# Substitutions in a nanobody against a BEN domain-containing protein

The target is a BEN domain-containing protein from Hexacorallia, possibly a single domain of it.

Target sequence: MVENINLIQDVTTRSKKPTLYATALMLYLFSDEEMRESCVEPKENGKKKALDQSKINLIKKCIRIKFSEKVLEKRWSEIRSSMNQRCLDKLKIFRKNLPTDTSRD

Starting nanobody, numbered sequentially along the chain: QVQLVESGGGLVQAGDSLRLSCAASGRTLYILTLGWFRQAPGKERERVASILPILNETDYADSVKGRFTISRDNAKRTLYLQMNTLKPEDTAVYYCAALDRNDVWYWGQGTQVTVSS

Here is the predicted structure of the unmutated complex.
């Protein structure tokens, strides 16, 4: 429980790679629950929700400002994959922490 | 729980300046937007000024551009509104507000600013 407006600024000033910058921004823009249930650009038949598009657009704006439009365009596929991996990692952690005795009769 | 507490309001004359402060307290505050809003009697609450912390980007209502300045002191967990060249039309209750990452708005109790001619 850190109450600190500084946390977002500290993260954004330290990240030097667009993929790391994007995944760091996710920690402050999305709850763990949201990440567990969602991905960037879900498949048509998939069971995942889309992450909040206004927050995704904010991340894109941050990348454009810190790096450039050209970097965002050229590397978006890589950045999206890194963001989706962060979502998967949150789900994996959540599943490891679930009680193991719930299925006993 | 997040609490926002405004201070610095009062009765002033047209042309005067005031500085409003908003102190933030509570356990967890992942903030997308910080801002000042105001509401005159019988009118809708309107945005006066805001900061988007992630970009350190500020925005102002047209009616206050050039006269009001929003700023913050992160070490003190305090948001400010410097109000210069006050007009009677600026008379309102001023509210500090924060929007968290879960789309929940937190509001202060408000501080009255009254500008006489």
């Amino acid at each position: 429980m850190v109450e600190n407006i500084n946390l977002i600024q500290d993260v954004t000033t330290r990240s030097k790679k667009p993929t790391l910058y994007a995944t760091a921004l996710m920690l402050y823009l999305f709850s763990d629950e949201e990440m567990r249930e969602s991905c960037v650009e879900p498949k048509e038949n998939g069971k995942k929700k889309a992450l909040d598009q206004s927050k995704i657009n904010l991340i894109k704006k941050c990348i454009r400002i810190k790096f450039s439009e050209k970097v965002l365009e050229k590397r978006w596929s890589e950045i999206r994959s890194s963001m989706n991996q962060r979502c998967l990692d949150k789900l994996k952690i959540f599943r490891k922490n679930l009680p193991t005795d719930t299925s006993r009769d | 729980q997040v609490q926002l507490v405004e201070s610095g309001g009062g009765l002033v004359q047209a042309g005067d300046s005031l500085r409003l402060s908003c102190a933030a307290s509570g356990r967890t505050l992942y903030i997308l937007t910080l801002g000042w809003f105001r509401q005159a009697p019988g009118k809708e609450r309107e945005r006066v000024a805001s900061i988007l912390p992630i970009l350190n980007e500020t925005d102002y209502a047209d009616s206050v551009k050039g006269r009001f300045t929003i700023s913050r002191d992160n070490a003190k967990r305090t948001l400010y509104l410097q109000m210069n060249t006050l007009k009677p039309e600026d008379t309102a209750v001023y509210y500090c507000a924060a929007l968290d990452r879960n789309d929940v708005w937190y509001w202060g109790q408000g501080t009255q600013v009254t500008v006489s001619s």

All structures and binding outcomes here were computed, not measured.

## Trial 1

L to I at position 32 and L to D at position 34, both in CDR1, together ranked worse than the starting design. Neither design had a reliable pose, so contacts could not explain the result. The starting design remained the parent.

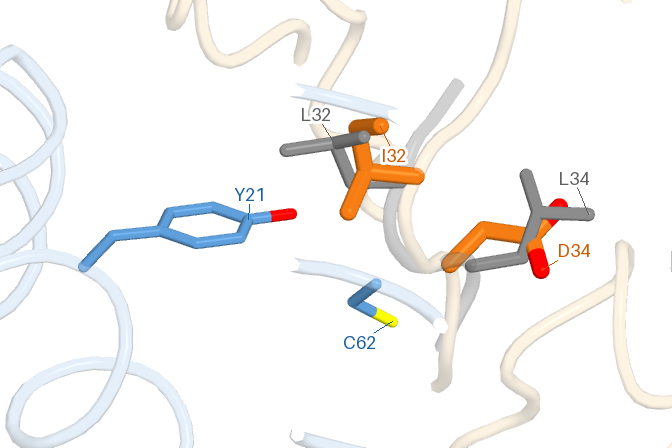
Substitutions at 32 and 34 with target Y21 and C62, the parent overlaid on the new pose (old side chains gray, new orange, target residues blue). These views use one predicted model apiece and draw its polar contacts as dashes; a bond that most other predictions lack is treated as absent in the text.

## Trial 2

D to N at position 103, in CDR3, was predicted to be advantageous and was carried forward. A credible pose emerged, although N103 made no consistent contact with the target. Removing the negative charge may have eased repulsion near target D52.

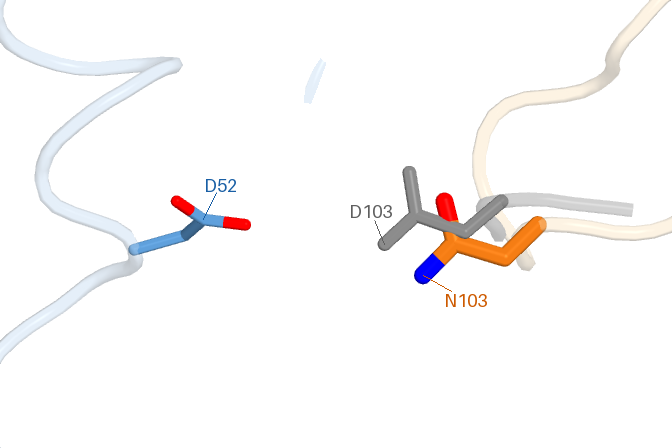
D to N at position 103, with target D52.

## Trial 3

With Y to W at position 30, in CDR1, predicted binding was essentially unchanged. Y30 had rested against target Y28, and the larger ring also reached target N4 and L27. Binder T28 gained contact with target E3, while binder L32 lost target Y28. Either aromatic seemed acceptable, and the parent was kept.

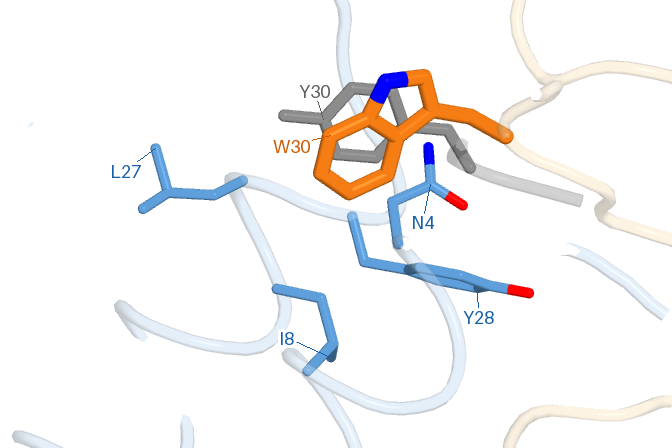
Y to W at position 30, with target N4, I8, L27 and Y28.

## Trial 4

E to Y at position 57, in CDR2, was predicted to be severely damaging. E57 had formed a salt bridge with target K61, which a neutral ring cannot reproduce. The variant had no reliable pose, suggesting that the charge pair helped anchor the loop.

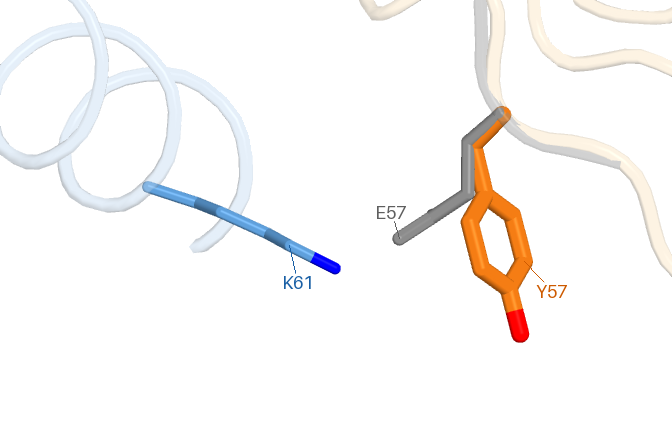
E to Y at position 57, overlaid on the parent's pose, with target K61.

## Trial 5

Y to R at position 30 was computed to be unfavorable. The ring that had lain against target Y28 gave way to a flexible, charged chain, and the pose became uncertain. Since W had been tolerated, this site probably preferred an aromatic surface.

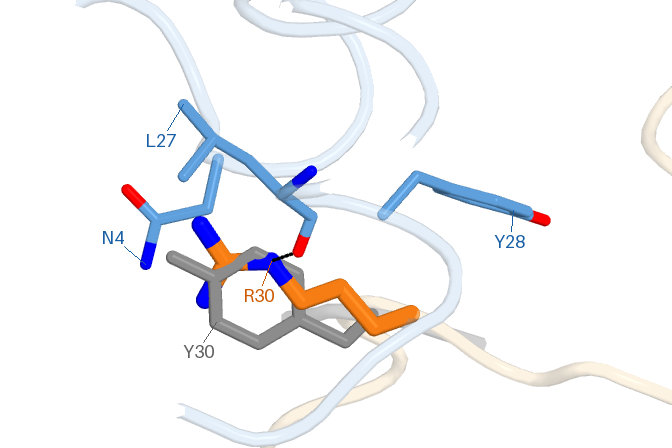
Y to R at position 30, with target N4, L27 and Y28.

## Trial 6

T to I at position 28 (CDR1) and P to L at position 53 (CDR2) together improved predicted binding, giving a new parent. T28 had only grazed target N4, whereas I28 formed a backbone-to-backbone hydrogen bond with target M1. P53 had brushed target Y28, and L53 lightly touched target N4 and I8 as well. The loops may have seated better, but neither substitution could be credited alone.

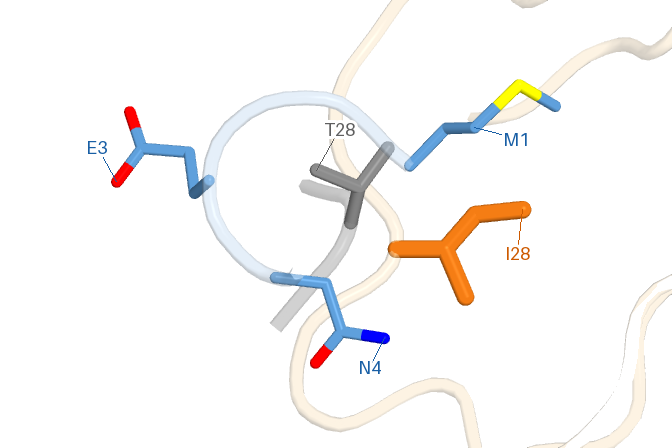
T to I at position 28, with target M1, E3 and N4.

## Trial 7

L to I at position 32, this time alone, ranked far better and was adopted. The side chain switched partners from target Y28 to target L29. Binder I54 gave up target L29 and gained target I8, while binder R101 gained target S31.

Isoleucine is as hydrophobic as leucine but branches nearer the backbone, a shape that may have let neighboring loops fit better. In trial 1, the accompanying D34 or the different parent could have masked this benefit.

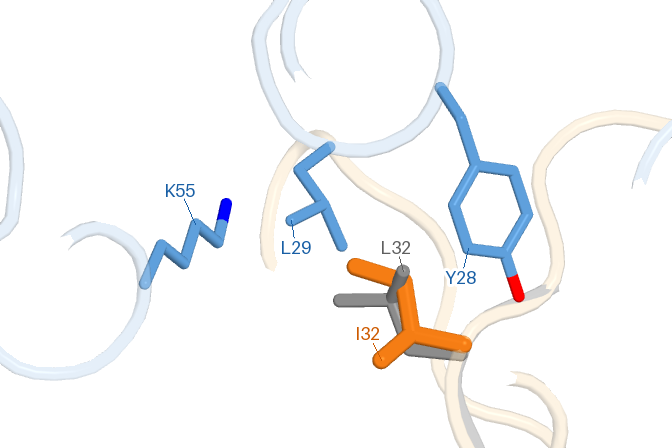
L to I at position 32, with target Y28, L29 and K55.

## Trial 8

The variant with L to Q at position 55, in CDR2, was predicted to bind much more weakly. L55 had nestled among target L58, K61, C62 and I65, but Q55 retained only C62. A polar amide probably suited this largely hydrophobic helical surface poorly.

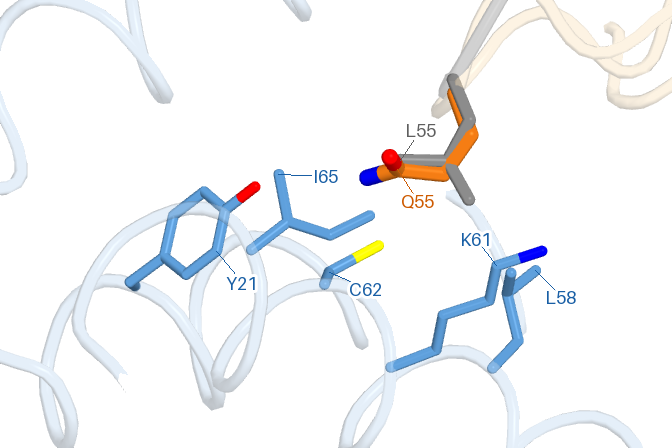
L to Q at position 55, with target Y21, L58, K61, C62 and I65.

## Trial 9

L to Q at position 53, combined with L to V at position 55, ranked far worse. Q53 traded light contacts with target N4, I8 and Y28 for packing against I5. The shorter V55 kept target C62 and I65 but lost L58 and K61.

Binder Y30 and I31 lost their backbone hydrogen bonds to target N4, and binder I54 lost target I8. A new bond from binder R101 to the backbone of target Y28 apparently did not compensate. Either substitution could have been responsible.

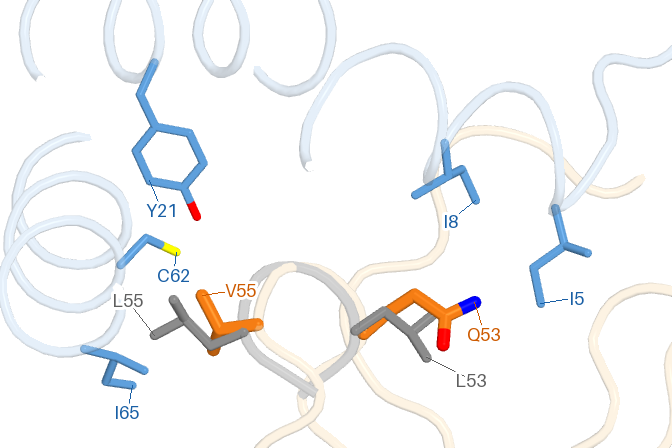
Substitutions at 53 and 55, the parent overlaid on the new pose, with target I5, I8, Y21, C62 and I65.

## Trial 10

Predicted binding was sharply reduced by I to R at position 31 (CDR1) with L to K at position 55. No dependable pose remained. The backbone of I31 had hydrogen-bonded to target N4 and Y28, and L55 had covered the hydrophobic patch. K55 may have been poorly placed beside the like charge of target K61, though R31 could also have contributed.

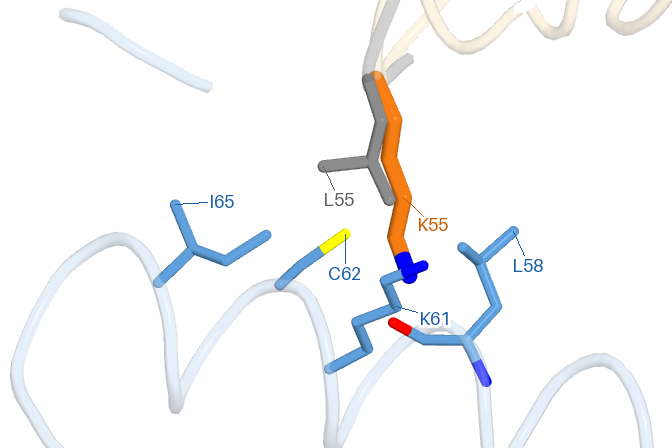
L to K at position 55, overlaid on the parent's pose, with target L58, K61, C62 and I65.

## Trial 11

I to A at position 28 and R to H at position 101 (CDR3) were together computed to be highly unfavorable. The variant could not be placed with confidence. In the parent, I28 lay against target M1 and shared a backbone hydrogen bond with target N4.

R101 had hydrogen-bonded to the backbone of target L27 and F30, packed against target L29, F30 and S31, and bonded through its own backbone to target K55. Both replacements were shorter, and their effects could not be separated.

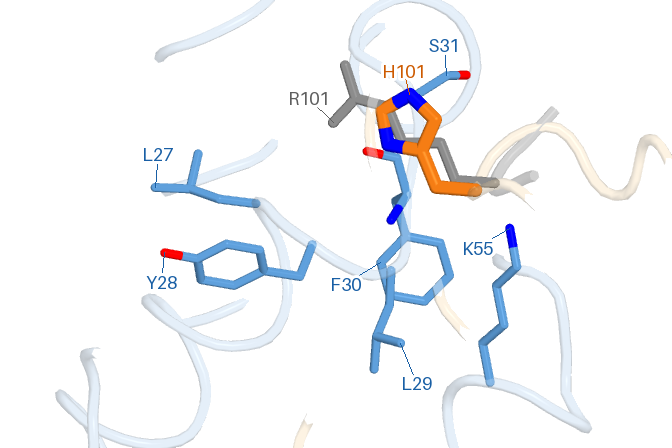
R to H at position 101, with target L27, Y28, L29, F30, S31 and K55.

## Trial 12

Y to D at position 30 was predicted to be very damaging. Y30 had packed against target L7 and Y28, with a backbone hydrogen bond to N4, whereas D30 held no lasting contact. Binder L53 gained target I5, and binder N103 bonded to target D52, but these gains apparently could not replace the ring.

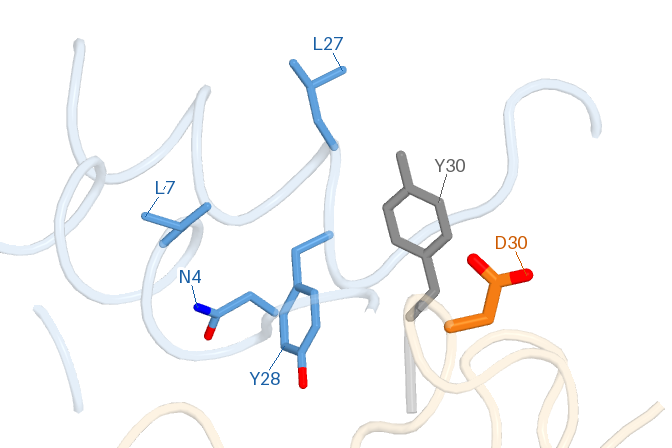
Y to D at position 30, with target N4, L7, L27 and Y28.

## Trial 13

L to Y at position 53 ranked much worse. Where L53 had skimmed target N4, I8 and Y28, Y53 pressed against I8. Binder L29 lost target E3, and binder Y30 and I31 lost their bonds to target N4. Binder I54 gained target L29, and binder R101 bonded to the backbone of target Y28.

The same N4 bonds had vanished in trial 9, suggesting that a bulkier or more polar residue here disturbed CDR1.

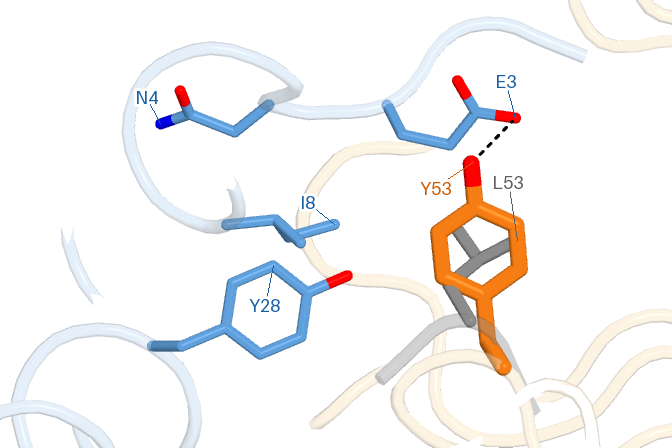
L to Y at position 53, with target E3, N4, I8 and Y28.

## Trial 14

R to F at position 101 greatly reduced predicted binding and left no reliable pose. Phenylalanine offers packing surface, but its ring cannot donate the hydrogen bonds that arginine had made to the backbone of target L27 and F30.

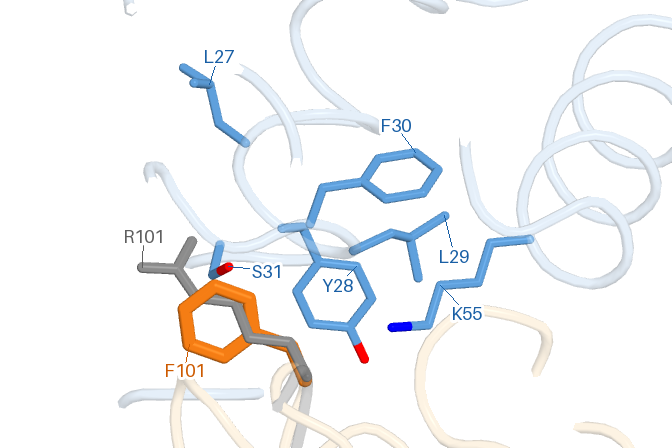
R to F at position 101, overlaid on the parent's pose, with target L27 through S31 and K55.

## Trial 15

With L to replace R at position 101, the nanobody was predicted to bind far more weakly, and its pose was again uncertain. Aliphatic and aromatic replacements had fared alike, so this site probably needed arginine's reach and hydrogen-bond donors.

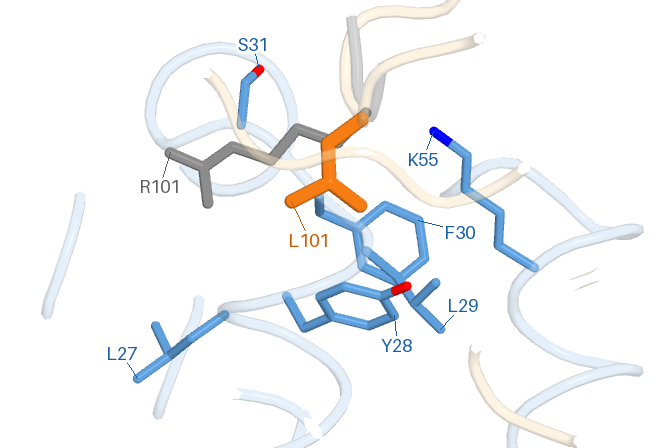
R to L at position 101, overlaid on the parent's pose, with target L27 through S31 and K55.

## Trial 16

L to Y at position 29 and Y to N at position 30, both in CDR1, ranked worse. Y29 touched target E3, as binder L29 had. N30 merely grazed target N4, losing the backbone bond and the packing against target L7 and Y28. Removing the ring at 30 was a plausible cause, though it was not isolated.

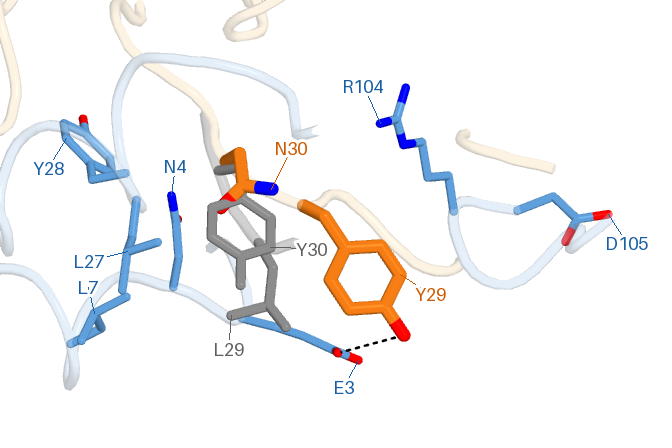
Substitutions at 29 and 30, with target E3, N4, L7, L27, Y28, R104 and D105.

## The resulting design

The best design came from trial 7 and carried T to I at position 28, L to I at 32, P to L at 53 and D to N at 103. It ranked far better than the start, with a moderately confident predicted interface.

Final sequence: QVQLVESGGGLVQAGDSLRLSCAASGRILYIITLGWFRQAPGKERERVASILLILNETDYADSVKGRFTISRDNAKRTLYLQMNTLKPEDTAVYYCAALDRNNVWYWGQGTQVTVSS

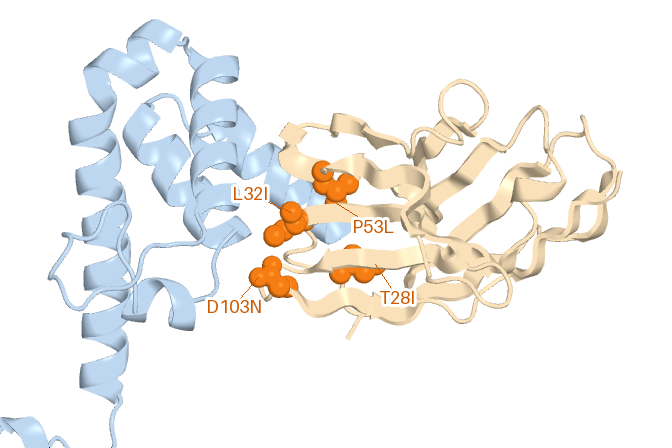
The final complex, with target in pale blue, binder in pale orange and side chains differing from the start as orange spheres.

## What the predictions favor

In CDR1, the predictions favor an aromatic at position 30 against target L7 and Y28, and isoleucine at 32 against target L29. Backbone hydrogen bonds from positions 28, 30 and 31 to target N4 appear worth preserving.

In CDR2, they favor leucine at 55 on the patch around target L58, C62 and I65, and glutamate at 57 opposite target K61. Binder I54, never varied, also packed broadly, against target I8, L25, Y28, L58 and C62. In CDR3, they favor arginine at 101 to reach the target backbone, and asparagine over aspartate at 103.

They argue against charged residues at 30, polar ones at 55, a bulky ring at 53, losing the salt bridge at 57 and hydrophobic replacements at 101.